Engineer: The target is an ester cyclase from Streptomyces: MTSTHPNALKLRELYADLSRIGEFVHDDVVLHPATRAVDPAVGDQVGREAVVEWERELLGATGDTLVMNVQDITANDQFGTVLGTLEGRFGDVPFAQAFCGVWRFENGKVTEHWENIYTPDLLASLVQVAPSRA

The starting nanobody, numbered sequentially along its chain, is: QVKLEESGGGLVQAGGSLRLSCAASGRTSSISVMGWFRQTPGKERELVAAISWRGGTTHYADSVKGRFTISRDNAKSTVYLQMNSLKPEDTAVYYCAAIDLQRFRFYWGPGTQVTVSS

Backbone model:
């Protein structure tokens, strides 16, 4: 189920192909990685180029196996949320988990993104895998 | 860029103990997490234990909780797995792993055999 708000439609398009994130963000966008909870040396990604590179590196590390299964998108003029599950593989190691993306908008462009994983122990999520049923 | 070498494997009787070590070399400042996986023939690698490098937070597979302890020595870039009360079902090749969460890089050691006889 997806809201008809223009920002919700943009998020559906973005989650269909994360490599296009640069088309949706302001020059000064900030991305807050979920993985800072495991390693505080993982910093915020600041600016369009850094955010594009962050997503490109993630897609590449999974060997283009990452799938974002969007279940719900809600947005207004200032914020959007995307709920779903993600799955993929790092080499031979499959992963699957629930996520929540929070997005701040100004004038229809993203200025800030918070990556969130539902699980209370992110280390467990990063090192454990879903059953291999591909 | 990161190289891992395990040591400490071998043959042990059920109920016994072993201590595995894994030394990292190269760009060790980039390591976010280290851990141990194991694999038996015909099965996928499974997580045994992991430790966050800077925070020291640990996670264990249910099958080893209370018997195995992971620890780290950041100065030596080394992670240890103390394995107590070993069972025949713990028999596997044990692989050290390291993860760089900034670059999304996973590194694996060549593995060390642990065999637990009855």
């Amino acid at each position: 189920m997806t809201s008809t708000h223009p920002n919700a439609l943009k998020l559906r398009e973005l989650y269909a192909d994360l490599s296009r994130i640069g088309e949706f963000v302001h020059d000064d966008v900030v991305l807050h990685p979920a993985t800072r909870a495991v390693d505080p040396a993982v910093g915020d990604q600041v600016g369009r180029e850094a955010v594009v590179e962050w997503e490109r590196e993630l897609l590449g590390a999974t060997g283009d196996t990452l799938v974002m299964n969007v279940q719900d998108i809600t947005a207004n003029d200032q914020f959007g949320t995307v709920l779903g599950t993600l799955e993929g593989r790092f080499g031979d190691v499959p992963f699957a988990q629930a996520f929540c993306g929070v997005w701040r908008f100004e004038n229809g462009k993203v200025t800030e993104h918070w990556e969130n994983i539902y699980t209370p122990d992110l280390l467990a999520s990063l090192v454990q895998v879903a059953p291999s049923r591909a | 860029q990161v190289k891992l070498e395990e040591s400490g494997g071998g043959l042990v009787q059920a109920g016994g103990s072993l201590r595995l070590s894994c030394a990292a070399s190269g760009r060790t400042s980039s390591i976010s997490v280290m851990g141990w996986f194991r694999q038996t023939p015909g099965k996928e690698r499974e997580l045994v234990a992991a430790i966050s490098w800077r925070g020291g937070t640990t996670h264990y597979a249910d099958s080893v909780k209370g018997r195995f302890t992971i620890s780290r020595d950041n100065a030596k870039s080394t992670v240890y797995l103390q394995m107590n009360s070993l069972k025949p079902e713990d028999t596997a090749v044990y692989y050290c792993a390291a993860i760089d969460l900034q670059r999304f890089r996973f590194y694996w050691g060549p593995g060390t055999q642990v065999t637990v006889s009855s």

Analyst: No binding has been measured; every structure and outcome here is a computed prediction.

Engineer: Take Q to W at position 102 and F to I at 106, both in the binder's CDR3. Q102 grazes the target's A41, V42, G43, Q45 and W54, and F106 rests on its F90. Which way does predicted affinity move?

Analyst: Sharply downward, so the starting design remains the parent. No reliable pose emerges. Tryptophan may be too bulky, or isoleucine a poor substitute for the ring, but the effects can't be separated.

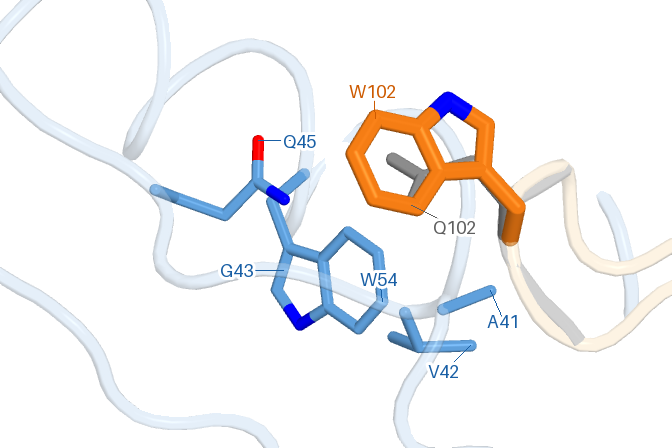
Q to W at 102 near target A41, V42, G43, Q45 and W54, with the old side chain gray, the new one orange and the target blue. Only one of the repeated predictions is pictured each time, with dashes for its possible hydrogen bonds; only those that persist from model to model count as bonds in the text.

Engineer: Try V to A at 33 in CDR1, where valine meets target L123, with Q to P at the lightly touching 102. What is the expected affinity change?

Analyst: A decrease. A33 only brushes target V38, while P102 sits against target V42. The pose shifts: binder I99 gains target V127, but binder H59 loses target L123. Proline's rigid backbone could be reshaping CDR3, though either swap might be responsible.

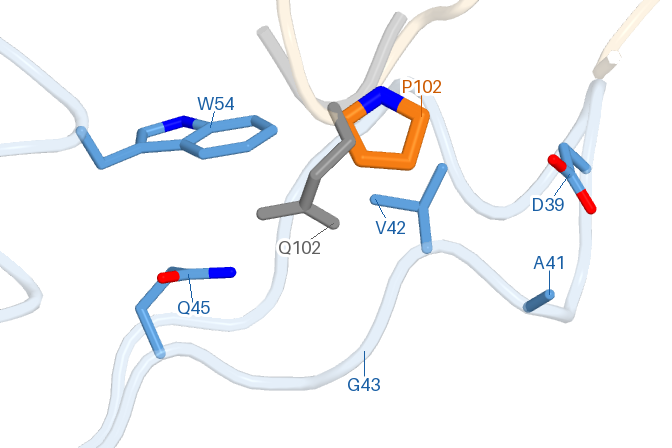
Q to P at 102 near target D39, A41, V42, G43, Q45 and W54.

Engineer: L101 in CDR3 lies against the target's T35, V38 and L126. Would L to V there be a gain or a loss?

Analyst: A predicted loss. Valine keeps only T35, and a new contact between binder F37 and target V127 doesn't compensate. Leucine's extra length seems necessary to bridge these helical residues.

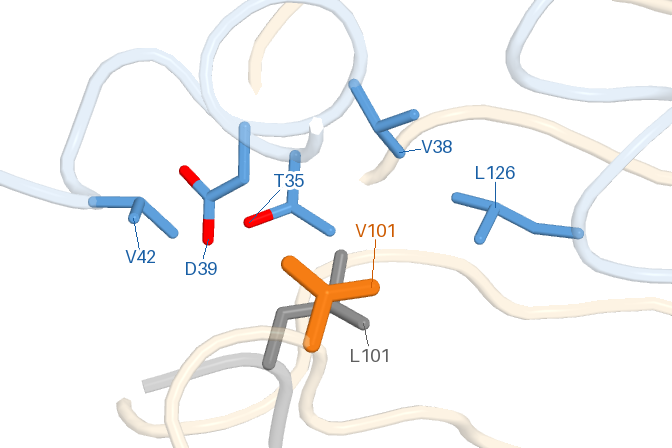
L to V at 101 near target T35, V38, D39, V42 and L126.

Engineer: S29 in CDR1 has no lasting target contact. True or false: with S to D at 29, the binder no longer binds as well as the parent.

Analyst: False; it is predicted to bind about as well, and the parent stays. Aspartate also finds no steady partner, so its charge probably faces solvent.

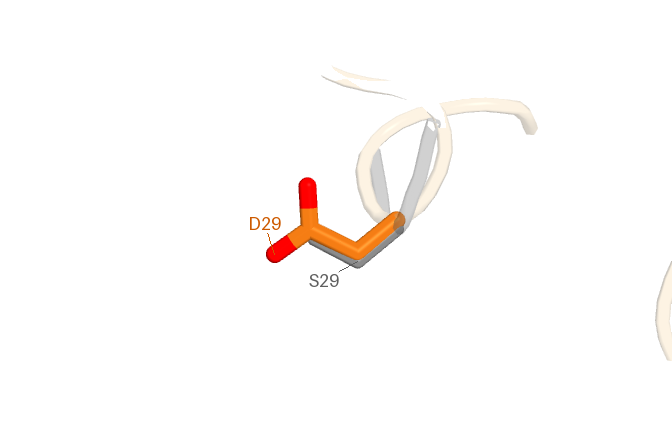
S to D at 29, with no target residue close enough to draw.

Engineer: How does affinity change with V to I at 33 and A to D at 50 in CDR2? V33 contacts target L123, and A50 target V127.

Analyst: The prediction is that they probably lower it. I33 meets target V38 instead, and D50 merely skims target A124. Binder F37 gains target V127, but binder H59 and L101 lose target L123 and L126, respectively. A charge beside this hydrophobic helix is plausibly costly, though the larger isoleucine may contribute.

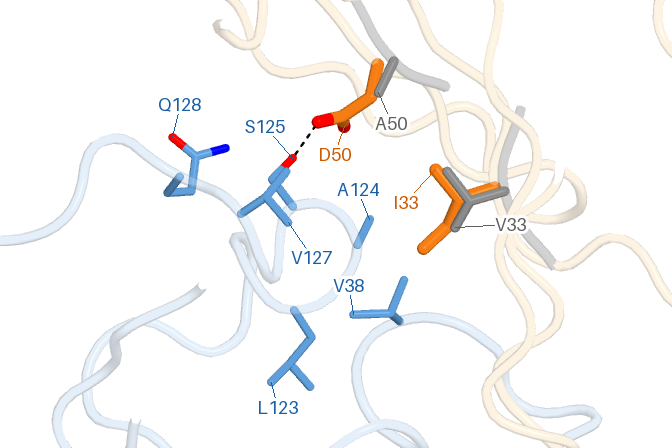
V to I at 33 and A to D at 50 near target V38, L123, A124, S125, V127 and Q128.

Engineer: Consider R to E at 103 in CDR3, with F to L at 106. R103 just reaches target E57, and F106 lies on target F90. Which way does affinity go?

Analyst: Downward, as modelled. E103 has no steady contact, and L106 leaves F90 for target R133. Repulsion between glutamates and the loss of aromatic packing are both possible causes.

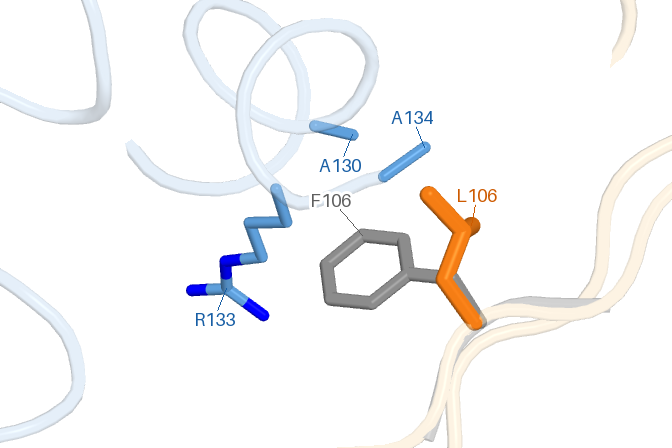
F to L at 106 near target A130, R133 and A134, with the old binder laid onto the new pose.

Engineer: In CDR2, S52 lightly touches target V38 and L123, while W53 has no regular partner. What change is expected for S to L at 52 with W to L at 53?

Analyst: A decrease in predicted affinity. L52 presses against target V38 and D39, and L53 remains unengaged. Binder I99, F106 and W108 gain target V127, P131 and A130, respectively, while binder H59 loses target L123. The added contacts don't explain the drop; perhaps leucine crowds position 52, or the tryptophan supported the loop.

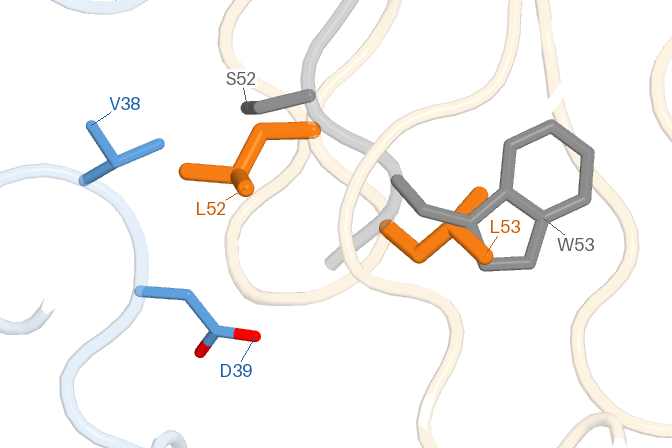
S to L at 52 and W to L at 53 near target V38 and D39.

Engineer: Would R to L at 103, where arginine grazes target E57, be a gain or a loss?

Analyst: Neither, by prediction, so the parent stays. Leucine brushes target E57 and A61. Binder F104 loses E57, but binder I99 gains target V127, and binder F106 and W108 engage target P131. The positive charge at 103 appears dispensable.

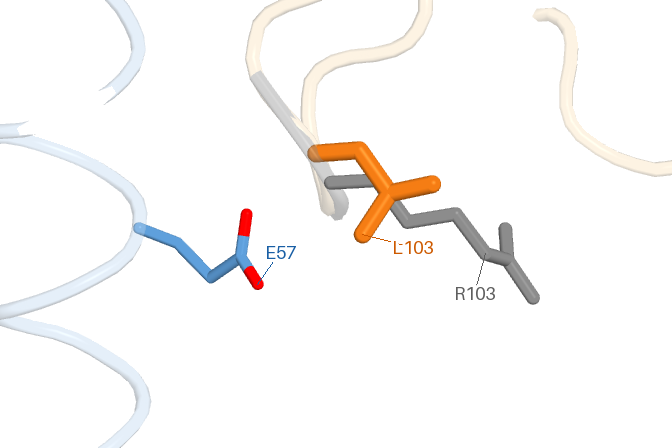
R to L at 103 near target E57.

Engineer: Take H to Y at 59 in CDR2 and F to W at 106. H59 contacts target L123 and A124, and F106 target F90. True or false: this variant binds less well than the parent.

Analyst: False; it is predicted to bind better and becomes the parent. Y59 keeps A124. W106 keeps F90, adds target A130 and P131, and hydrogen-bonds to the backbone of target L126. In the binder's framework, F37 meets target V127, and R45 hydrogen-bonds to the backbone of target Q128 and A130. Tryptophan offers a broader ring and an NH donor that phenylalanine lacks, which may help, but tyrosine could share the credit.

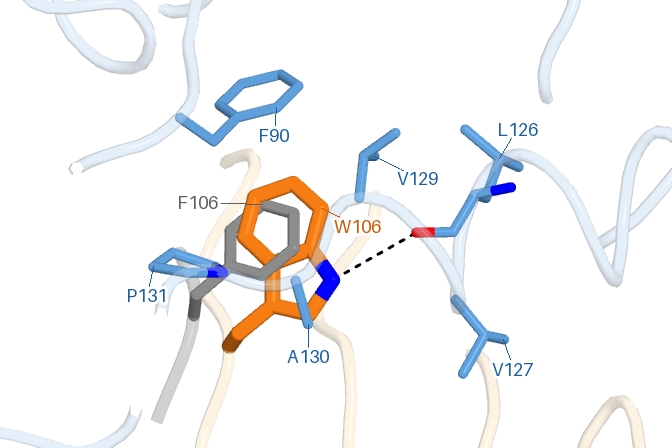
F to W at 106 near target F90, L126, V127, V129, A130 and P131.

Engineer: How do S to A at 52 and G to S at 55, both in CDR2, change affinity? S52 now sits against target V38, which G55 grazes.

Analyst: They probably raise it, according to the prediction, and both carry into the new parent. A52 lightly touches target V38 and L123, and S55 still grazes V38. The contacts offer little explanation. Alanine may suit the nonpolar surroundings, or replacing glycine may steady the loop.

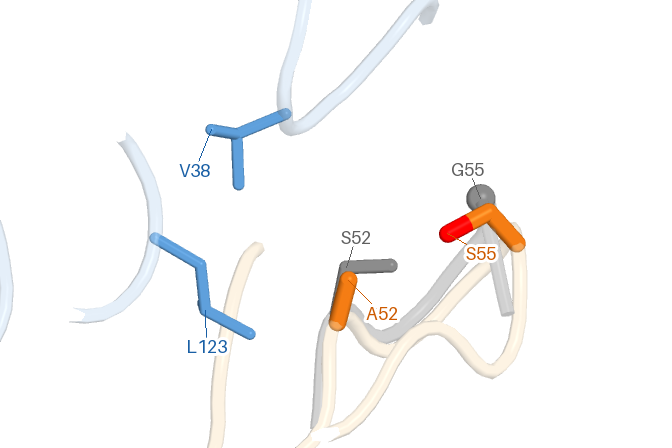
S to A at 52 and G to S at 55 near target V38 and L123.

Engineer: On this parent, S29 still has no steady contact. Which way does affinity move with S to D at 29?

Analyst: Downward in this prediction. D29 remains unengaged. Binder F104 gains target F90, but binder R45 loses its backbone hydrogen bonds and binder Y95 loses target R133. How the swap causes this is unclear, but a neutral change on one parent needn't be neutral on another.

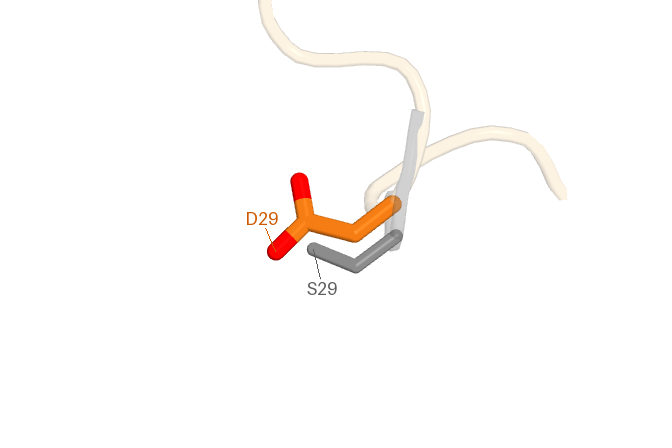
S to D at 29, with no target residue near enough to show.

Engineer: What is the expected change for Q to P at 102 with W to L at 106? Q102 skims the target's A41 to G43, Q45 and W54, while W106 covers its F90, A130 and P131.

Analyst: A large decrease in predicted affinity. P102 meets A41 and V42, but L106 keeps only F90. Binder F37 and W108 gain target V93, while binder R45 loses its backbone bonds and binder R54 loses target A41. Leucine probably can't span the surface tryptophan covers, though proline may also hurt.

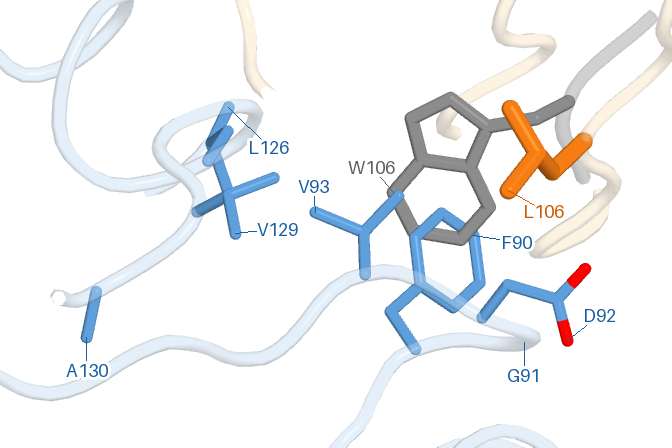
W to L at 106 near target F90, G91, D92, V93, L126, V129 and A130.

Engineer: V33 rests against target L123. Would V to A at 33 alone be a gain or a loss?

Analyst: A predicted gain, making this the parent. A33 only brushes target V38 and L123, and binder W106 recovers its hydrogen bond to the backbone of target L126, which the previous parent lacked. A smaller side chain may let the helix settle better. The earlier loss with this swap could reflect the accompanying proline or the different parent.

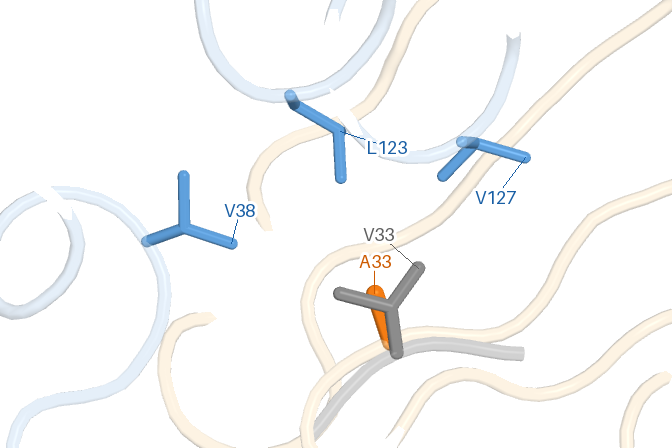
V to A at 33 near target V38, L123 and V127.

Engineer: Try L to N at 101 and Q to Y at 102. L101 bridges target T35, V38 and L126, and Q102 grazes the target's loop around V42. True or false: binding falls below the parent's.

Analyst: True, it is predicted to bind far less well, with no dependable pose. Asparagine puts a polar group in a largely hydrophobic site, and tyrosine may crowd the loop. Either could be enough.

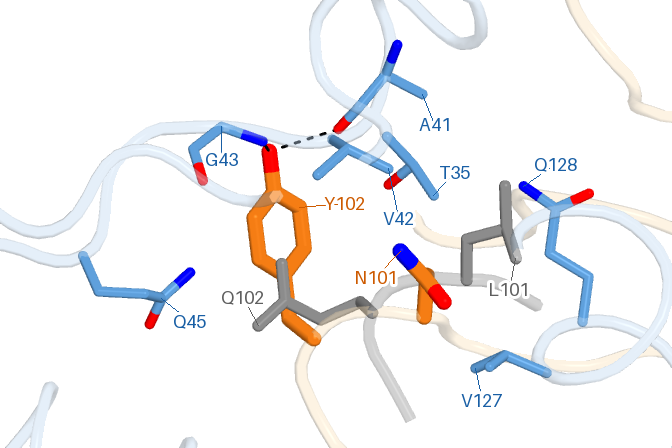
L to N at 101 and Q to Y at 102 near target T35, A41, V42, G43, Q45, V127 and Q128.

Engineer: F104 in CDR3 lies along the target's W54, E57, L58 and A61. How does F to I there change affinity?

Analyst: The predicted affinity probably stays about the same, so phenylalanine remains. Isoleucine keeps L58 and A61, trading W54 and E57 for target F90. Hydrophobic bulk seems to suffice here, even without a ring.

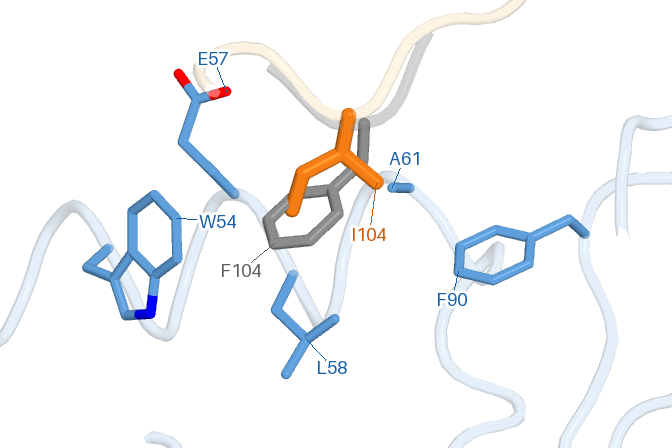
F to I at 104 near target W54, E57, L58, A61 and F90.

Engineer: Y59 rests on target D121 and A124. Which way does affinity move with Y to G at 59?

Analyst: Steeply downward, as computed. Glycine hardly reaches target L123, and the pose shifts. Binder T57, Q102 and W108 find target L123, G43 and V93, respectively, but binder F37 loses target V127 and binder R45 its backbone bonds. The ring probably braces the binder against this helix.

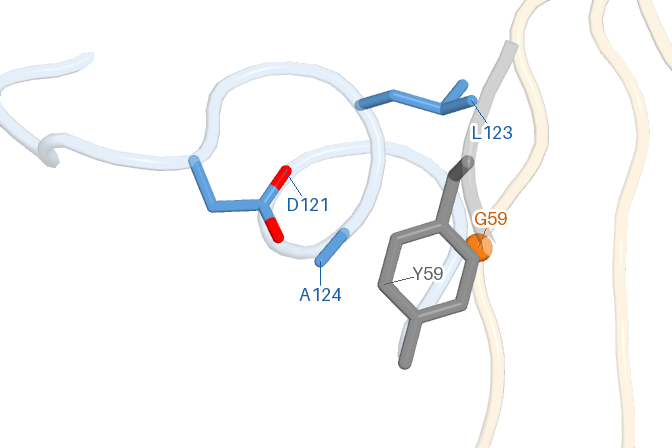
Y to G at 59 near target D121, L123 and A124.

Engineer: Which design comes out best overall?

Analyst: The one carrying V to A at 33, S to A at 52, G to S at 55, H to Y at 59 and F to W at 106. It has a confidently modelled interface and is predicted to bind far better than the start.

Its sequence is: QVKLEESGGGLVQAGGSLRLSCAASGRTSSISAMGWFRQTPGKERELVAAIAWRSGTTYYADSVKGRFTISRDNAKSTVYLQMNSLKPEDTAVYYCAAIDLQRFRWYWGPGTQVTVSS

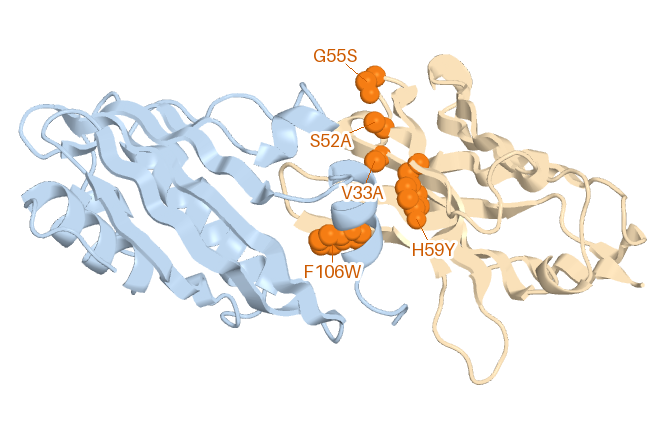
The whole final complex, with the target pale blue, the binder pale orange and side chains that differ from the start as orange spheres.

Engineer: What does this target want from a binder?

Analyst: The predictions favor hydrophobic cover for the target's helix from L123 to V129, supplied by binder F37, L47, A50, Y59, I99 and L101. Position 101 prefers leucine's reach, 59 a ring, and 104 accepts phenylalanine or isoleucine. The best designs have tryptophan at 106, spanning target F90 and the stretch around A130, though that swap never appears alone.

Polar contacts complete the modelled interface. Binder S32 and R54 engage target D39, while binder R45, Y95 and W108 hydrogen-bond along the target's Q128 to R133.

The predictions also favor small side chains at binder positions 33 and 52. They argue against shortening 101 or stripping 59 to glycine, and advise caution with aspartate at 29. On the weaker evidence of paired swaps, avoid charge at 50, polarity at 101, proline or large aromatics at 102, and aliphatic side chains at 106.